Engineer: The starting design is an antibody Fv against CD44 antigen. How does it sit?

Target: MTGSMVTDKRLKDLNITCRYGGVFHVEKNGRYSISRTEAADLCKAFNSTLPTMAQMEKALSIGFETCRYGFIEGHVVIPRIHPNSICAANNTGVYILTSNTSQYDTYCFNASAPPEEDCTSVTQLPNAFEGPITIMT

Starting design: VH: QVQLQESGPGLVAPSQSLSITCTVSGFSLTDYEVNWVRQPPGKGLEWLGMIWSDGDTYYNSALKSRLSISKDNSKSQVFLKMNSLHTDDTARYYCARIGGAGTAYWGQGTTLTVSS VL: DIVLTQSPASLSASVGETVTITCRASGNVKKFLAWYQQKQGKSPQLLVYYANLLGDGVPSRFSGSGSGTQYSLKINSLQPEDFGSYYCQHDYAYRYTFGGGTKLEIK

Predicted structure:
Amino acid sequence: MTGSMVTDKRLKDLNITCRYGGVFHVEKNGRYSISRTEAADLCKAFNSTLPTMAQMEKALSIGFETCRYGFIEGHVVIPRIHPNSICAANNTGVYILTSNTSQYDTYCFNASAPPEEDCTSVTQLPNAFEGPITIMT
Amino acid sequence: QVQLQESGPGLVAPSQSLSITCTVSGFSLTDYEVNWVRQPPGKGLEWLGMIWSDGDTYYNSALKSRLSISKDNSKSQVFLKMNSLHTDDTARYYCARIGGAGTAYWGQGTTLTVSS
Amino acid sequence: DIVLTQSPASLSASVGETVTITCRASGNVKKFLAWYQQKQGKSPQLLVYYANLLGDGVPSRFSGSGSGTQYSLKINSLQPEDFGSYYCQHDYAYRYTFGGGTKLEIK
């Protein structure tokens, strides 16, 4: 059967955060569902790359935190400011996950973004994937 | 488990250069920043500068023309160099992993005396 | 560089008293303000980060507060081990500076 993937919200729904120094979080279909190789392609669709550790640390230093594991270049991390028992077991800073063979979310870096917090909507991005994409903010 | 240890010359003449090495263990320099901080005898803490995990450096503006921070990731070493030493540069020099998070790690510091 | 101005420069208090130390920043540090304690002959130790979050293992008698350019450290029910020097430090956006310090002497 060679039919296209019909729109499946769970496969194509992307949730993104505000950008902090160009760094933002991307979640696919409301769950951990991104592989390491797919993460780079996802960021490319946002004219972005996987963040370096230094870019993530700089984003943390201006207020970026999440409660979700996601890829960066070379690691799976969570940026944490406030300790929370259900977010990296109360760890703070850019917490590095030591076992990383599973699927996660991803982080992306857009070098063209404003230098601080940017919570404006993302309205126009190229569709780098087959089938429809919904971007939720 | 995270440790930082400074080593330096102890005594240096005025107008010469300082070189201090920070050796780290328990973390990778490709993942974390390192800061340099000094404290003259009986005085407060003064931030000198830092090197980020990607090698970017930032310096205290008042000292920038005399400072250089570099690292060797494979040796787990961070280097502080300071040119044109004055007697006012007499201080305890620390390396530290600090910033934004609920833990901070400091070396014991090494004393530099600038005297003829 | 952002300048941090601490007050008072020195302070004497008795065991059991409550003291407050203040730190004013020359620009908005957006709560990226830490407090350190330094005992004589020792390395600084983190007390508070992000204006009001306690560092690991720090007793609850320490508390921080503030936003923007005005921050404070409060020490409830002083203990003999609390004497020493206290420094504020900002770590907003790649630039770090320390305040001038406050020497706390226990009577």

Analyst: The heavy chain meets the target's helical A54, E57 and K58, plus H75, T92 and I96. The light chain covers S61 to G63, I81, H82 and E116. Numbering is sequential along each chain. All structures and outcomes here are computer predictions, not measurements.

Engineer: The first candidate is heavy Y32N + light Y50N. Heavy Y32 grazes the target's E57, V94 and I96, while light Y50 rests on I81 and H82.

Analyst: Computed binding goes down sharply, with no reliable pose to inspect. Asparagine may be too small and polar to replace these rings, though either mutation could be responsible.

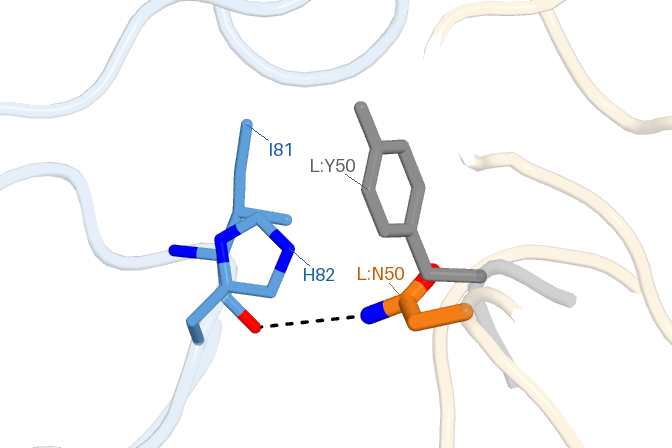
Light Y50N near I81 and H82, with the old side chain gray, the new one orange and target residues blue. Only one of the repeated predictions is pictured each time, with dashes for its possible hydrogen bonds; the description keeps to bonds found in a majority of the models.

Engineer: What about light L53V + A93H? L53 lies against the target's I81 and H82, and A93 brushes S61 and I62.

Analyst: Computed binding goes down, and the pose is uncertain. Valine may fall short of the loop, or histidine may crowd the helix.

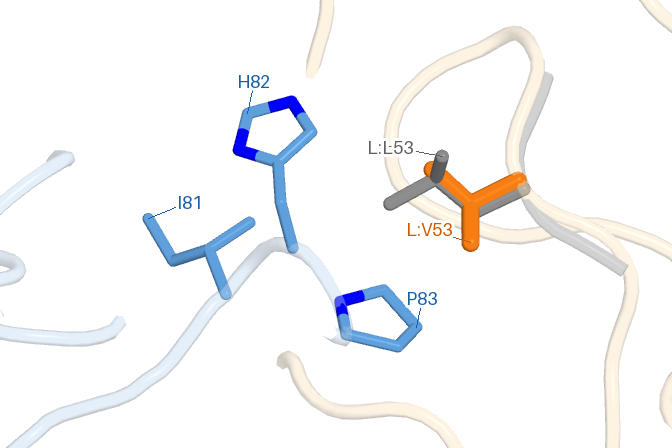
Light L53V beside target I81, H82 and P83.

Engineer: Next is heavy D31P + light Y49S. D31 hydrogen-bonds to the target's H75 and touches I96. Y49, in the framework, bonds to the backbone of I81.

Analyst: That sends computed binding far down, again without a dependable pose. Proline's side chain cannot hydrogen-bond and serine has little reach, so both bonds are plausibly lost.

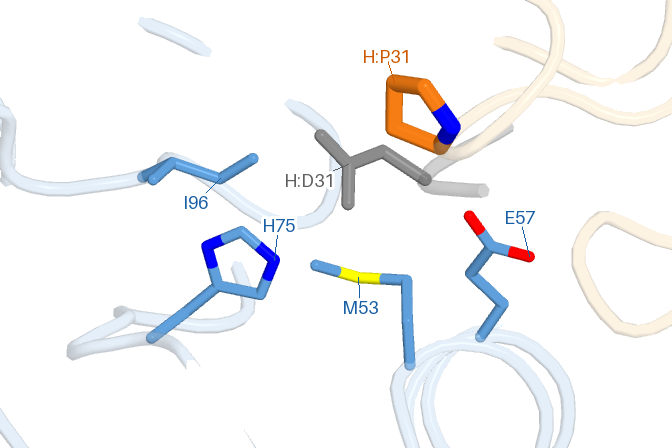
Heavy D31P with target M53, E57, H75 and I96.

Engineer: And light Y92G + Y94I? Y92 leans on the target's I62 and hydrogen-bonds to E116, while Y94 lies along K58.

Analyst: Computed binding holds about level, so the starting design remains the current lead. G92 only skims S61 and I62, I94 has no stable contact, and heavy D31 picks up M53. These tyrosines appear dispensable here, despite their contacts.

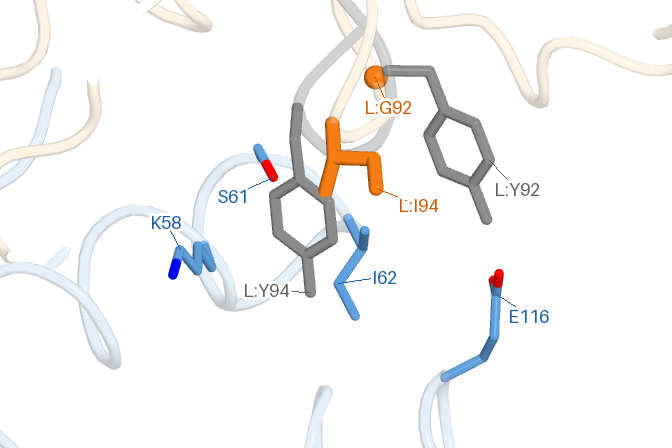
Light Y92G + Y94I with target K58, S61, I62 and E116.

Engineer: How does heavy D31L + light N52D fare? D31 has its contacts with H75 and I96, and N52 has no regular partner on the target.

Analyst: Computed binding goes up, making this the current lead. L31 nestles against M53, H75 and I96, while D52 stays out of contact. Hydrogen bonds from heavy S53 to E57 and light Y49 to I81 disappear. Leucine probably suits this largely nonpolar patch, though the light mutation could contribute.

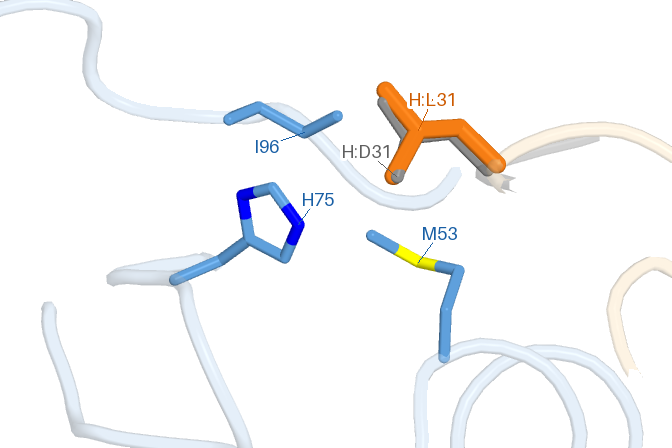
Heavy D31L against target M53, H75 and I96.

Engineer: Then comes light D91N alone. D91 only just reaches the target's S61.

Analyst: Up goes computed binding, and N91 joins the current lead. It still just grazes S61, so contacts don't explain the gain. Removing a charge at the interface may lower the cost of shedding water.

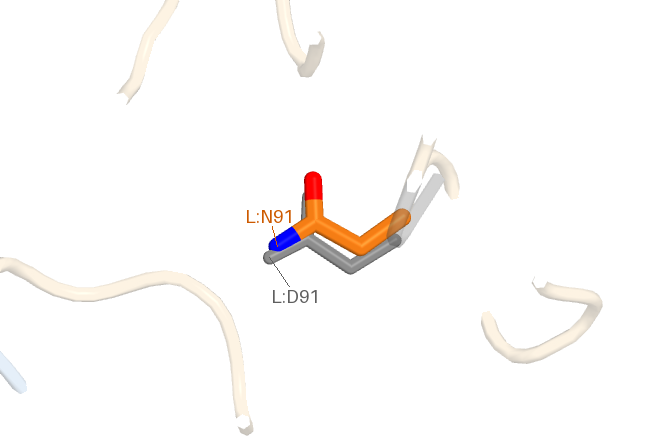
Light D91N, with no target residue near enough to be drawn.

Engineer: What of heavy E33P + A101V? E33 sits near the target's similarly charged E57. A101 touches T92 and hydrogen-bonds to it through the backbone.

Analyst: Computed binding goes up, and both mutations carry forward. P33 makes no lasting contact, while V101 presses on T92 and G93 without that bond. Relief of charge repulsion and fuller packing are both plausible causes.

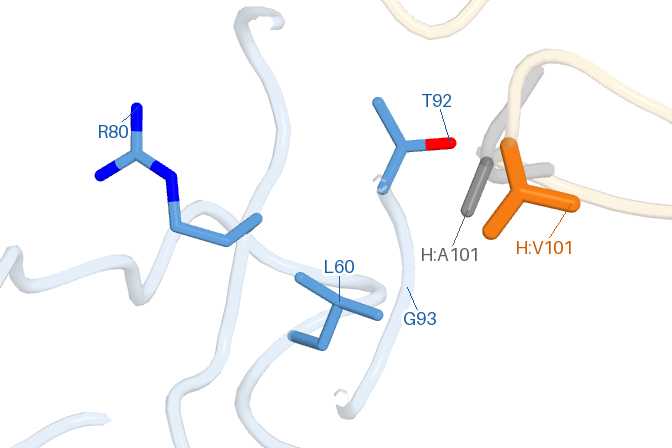
Heavy A101V among target L60, R80, T92 and G93.

Engineer: Heavy L31D + V101A restores two starting residues. L31 currently covers the target's M53, H75 and I96, and V101 covers T92 and G93.

Analyst: With that pair, computed binding goes down. D31 regains the H75 bond and keeps I96 but loses M53, and A101 touches only T92. Nonpolar bulk seems to help at one or both sites.

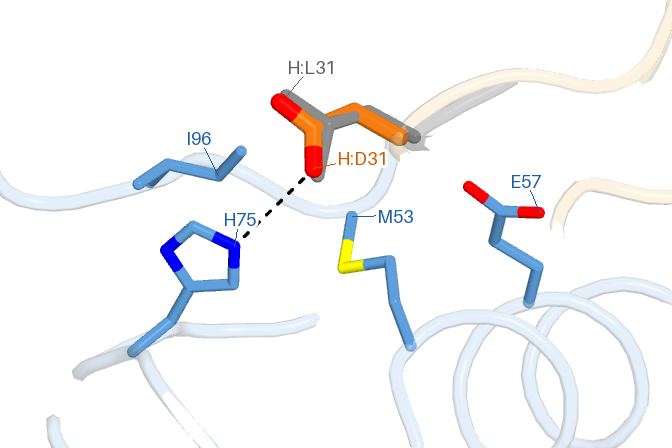
Heavy L31D with target M53, E57, H75 and I96.

Engineer: How about heavy W52F + G99N? W52 lies across the target's E57 and K58, and G99 has no steady partner.

Analyst: Computed binding goes up, giving a new current lead. F52 sits on A54 and K58, and N99 brushes L60, T92 and G93. Heavy P33 now meets E57, and V101 trades G93 for L60 and I81. Heavy L31 loses M53, and D54 loses its salt bridge to K58. The smaller ring may let the loops settle differently, but N99 could share the credit.

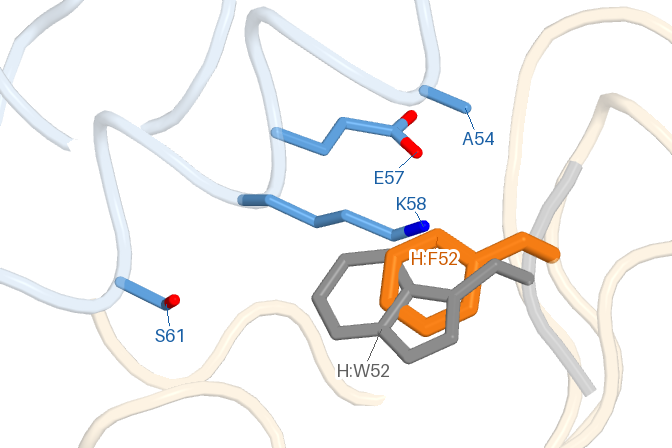
Heavy W52F beside target A54, E57, K58 and S61.

Engineer: Consider heavy S53A + D56Y. S53 hydrogen-bonds to the backbone of the target's A54, and D56 forms a salt bridge with K58.

Analyst: Here computed binding goes down. Neither replacement holds a contact, and losing the hydroxyl, the negative charge or both probably loosens the grip on the helix.

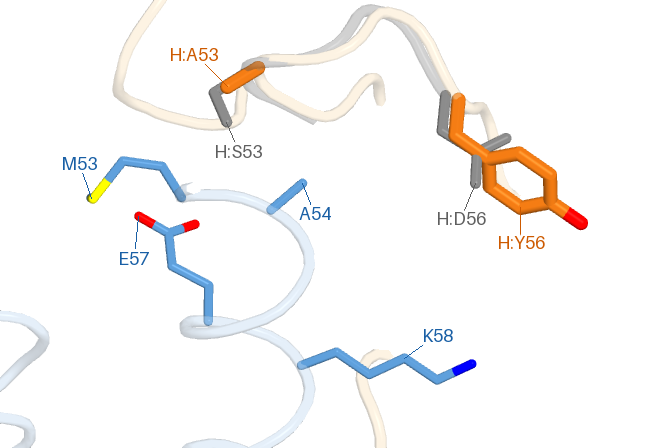
Heavy S53A + D56Y near target M53, A54, E57 and K58.

Engineer: And heavy D56E + light Y94Q? D56 pairs with the target's K58. Y94 rests on that lysine too, and makes a backbone hydrogen bond to S61.

Analyst: Computed binding is essentially unchanged, so the current lead stays. E56 keeps the salt bridge and Q94 still lies on K58, while a backbone bond to S61 comes from light A93. Either acid appears to serve.

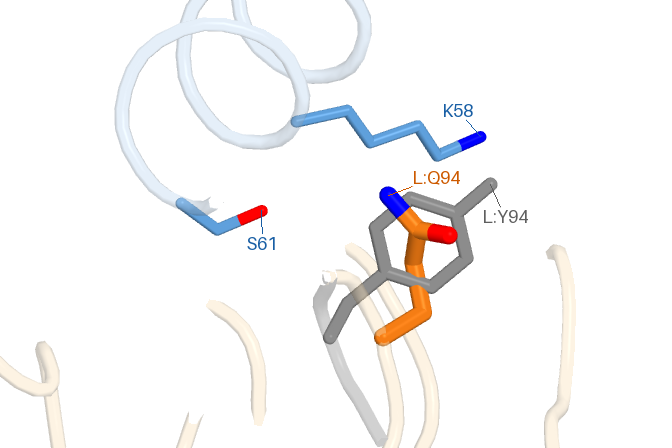
Light Y94Q next to target K58 and S61.

Engineer: What happens with light F32T + Y49S? F32 spans the target's S61, I62, G63 and I81. Y49 now only skirts I81, P83 and T92.

Analyst: Computed binding goes down steeply. T32 scarcely reaches S61, S49 has no stable contact, and light A93 loses its backbone bond to S61, though light Y92 gains packing on E116. Threonine probably cannot bridge helix and loop as the ring does. Still, Y49S has now featured in two large drops and may matter too.

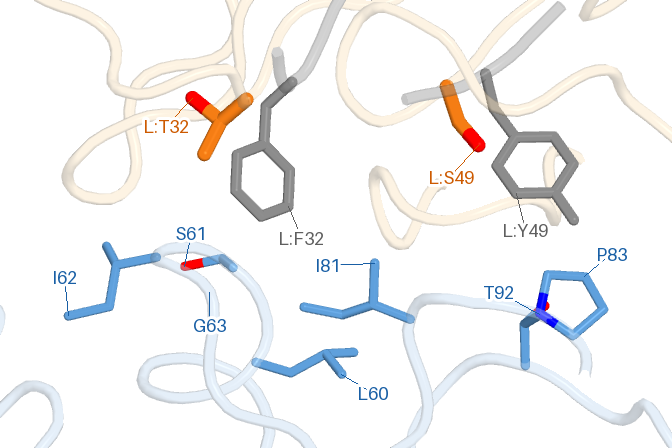
Light F32T + Y49S with target L60, S61, I62, G63, I81, P83 and T92.

Engineer: Take heavy D56A + light Y92K. D56 has its salt bridge to K58, and Y92 its contacts with I62 and E116.

Analyst: The pair brings computed binding down. A56 merely brushes K58, K92 grazes S61 without pairing with E116, and light F32 slips off I81. Since glycine was tolerated at light 92 earlier, the missing salt bridge is the likelier cause, though lysine may add a penalty.

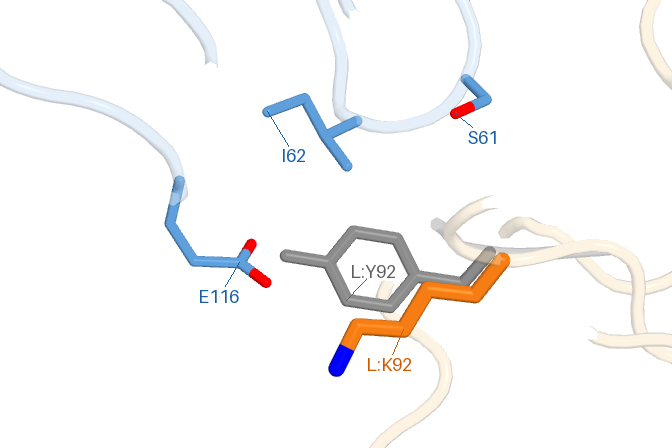
Light Y92K near target S61, I62 and E116.

Engineer: Now heavy F52W + V101T. F52 contacts the target's A54 and K58. V101 sits against L60, I81 and T92, with a backbone bond to T92.

Analyst: Computed binding goes down. W52 returns to E57 and K58, and T101 touches just T92 and G93. Heavy L31 recovers M53 and D54 its salt bridge, while P33 leaves E57. This resembles the earlier arrangement, perhaps because of the larger ring, or because polar threonine suits L60 and I81 poorly.

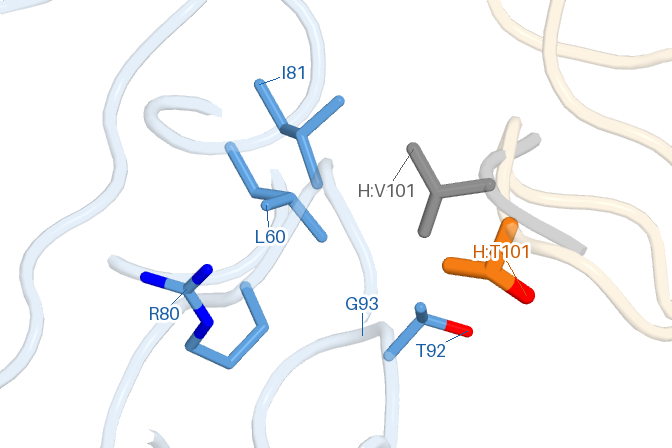
Heavy V101T among target L60, R80, I81, T92 and G93.

Engineer: What about heavy V101Y + light Y92F? V101 occupies that spot by L60, I81 and T92, while Y92 touches I62 and bonds to E116.

Analyst: Computed binding goes down a long way. Y101 hydrogen-bonds to the backbones of L60 and S61 and contacts L60, T92 and G93, but not I81. F92 keeps only I62. Heavy L31 gains M53, while P33 loses E57 and F52 loses A54. Tyrosine's bulk may displace neighboring loops, and the E116 bond alone is a weak explanation, since G92 also lacked it.

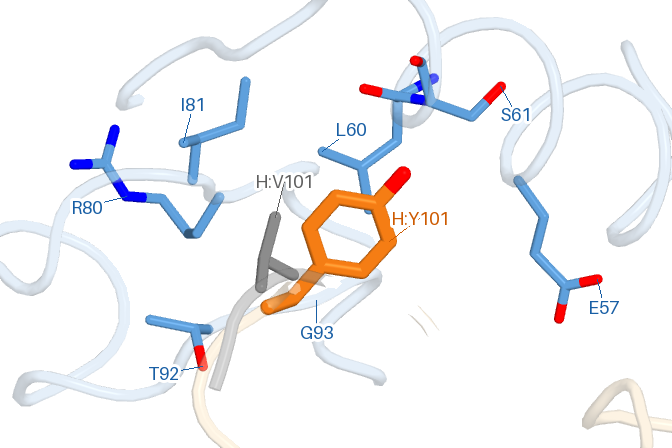
Heavy V101Y with target E57, L60, S61, R80, I81, T92 and G93.

Engineer: And heavy L31P + light Y92V? L31 rests on the target's H75 and I96, and Y92 on I62, with its bond to E116.

Analyst: Computed binding goes down heavily. P31 touches M53 and I96 but misses H75, and V92 has no lasting contact. Heavy P33 loses E57, and light A93 its backbone bond to S61. Both candidates with proline at heavy 31 fall far, suggesting it distorts the loop, though neither isolates it.

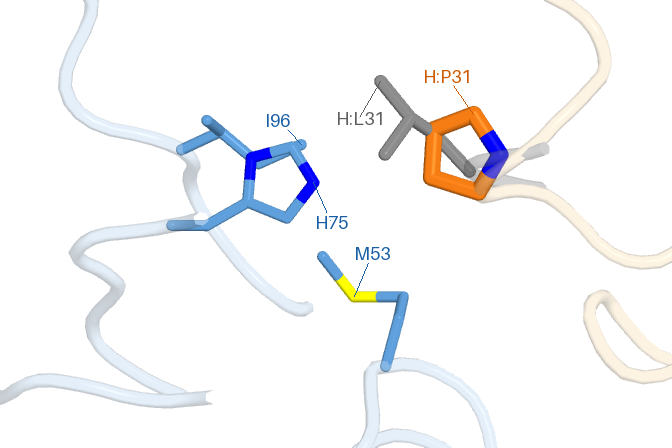
Heavy L31P beside target M53, H75 and I96.

Engineer: Which design comes out best overall?

Analyst: The current lead, with heavy D31L + E33P + W52F + G99N + A101V and light N52D + D91N. Its computed binding is far above the start, and its interface is confidently predicted.

Final design: VH: QVQLQESGPGLVAPSQSLSITCTVSGFSLTLYPVNWVRQPPGKGLEWLGMIFSDGDTYYNSALKSRLSISKDNSKSQVFLKMNSLHTDDTARYYCARINGVGTAYWGQGTTLTVSS VL: DIVLTQSPASLSASVGETVTITCRASGNVKKFLAWYQQKQGKSPQLLVYYADLLGDGVPSRFSGSGSGTQYSLKINSLQPEDFGSYYCQHNYAYRYTFGGGTKLEIK

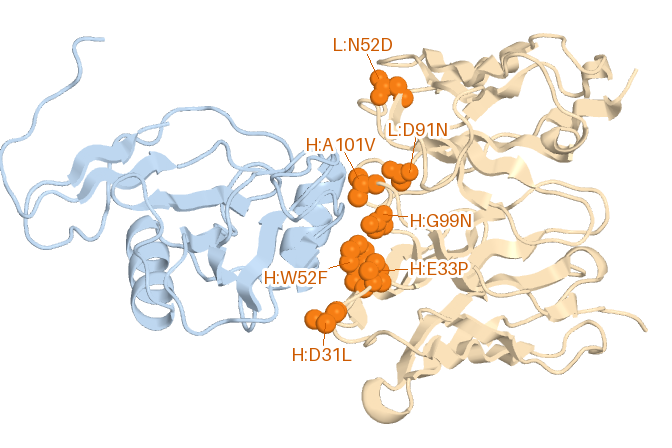
The final complex, with the target pale blue, the binder pale orange and side chains that differ from the start as orange spheres.

Engineer: So what does this target want from a binder?

Analyst: The predictions favor moderately sized nonpolar side chains on the heavy chain: leucine at 31 against the target's H75 and I96, phenylalanine at 52 on A54 and K58, and valine at 101 among L60, I81 and T92. They also favor an acid at heavy 56 for K58, serine at heavy 53 for the A54 backbone, and uncharged residues at heavy 33, near E57, and light 91.

On the light chain, they favor keeping aromatic F32, Y49 and Y50, along with L53, around the target's I81 loop. Light 94 is more forgiving, and light 92 remains unresolved. They weigh against proline at heavy 31, tyrosine at heavy 101, removing the charge at heavy 56 and shrinking those light-chain rings. Only light D91N appears alone, so the other preferences are inferred from paired mutations.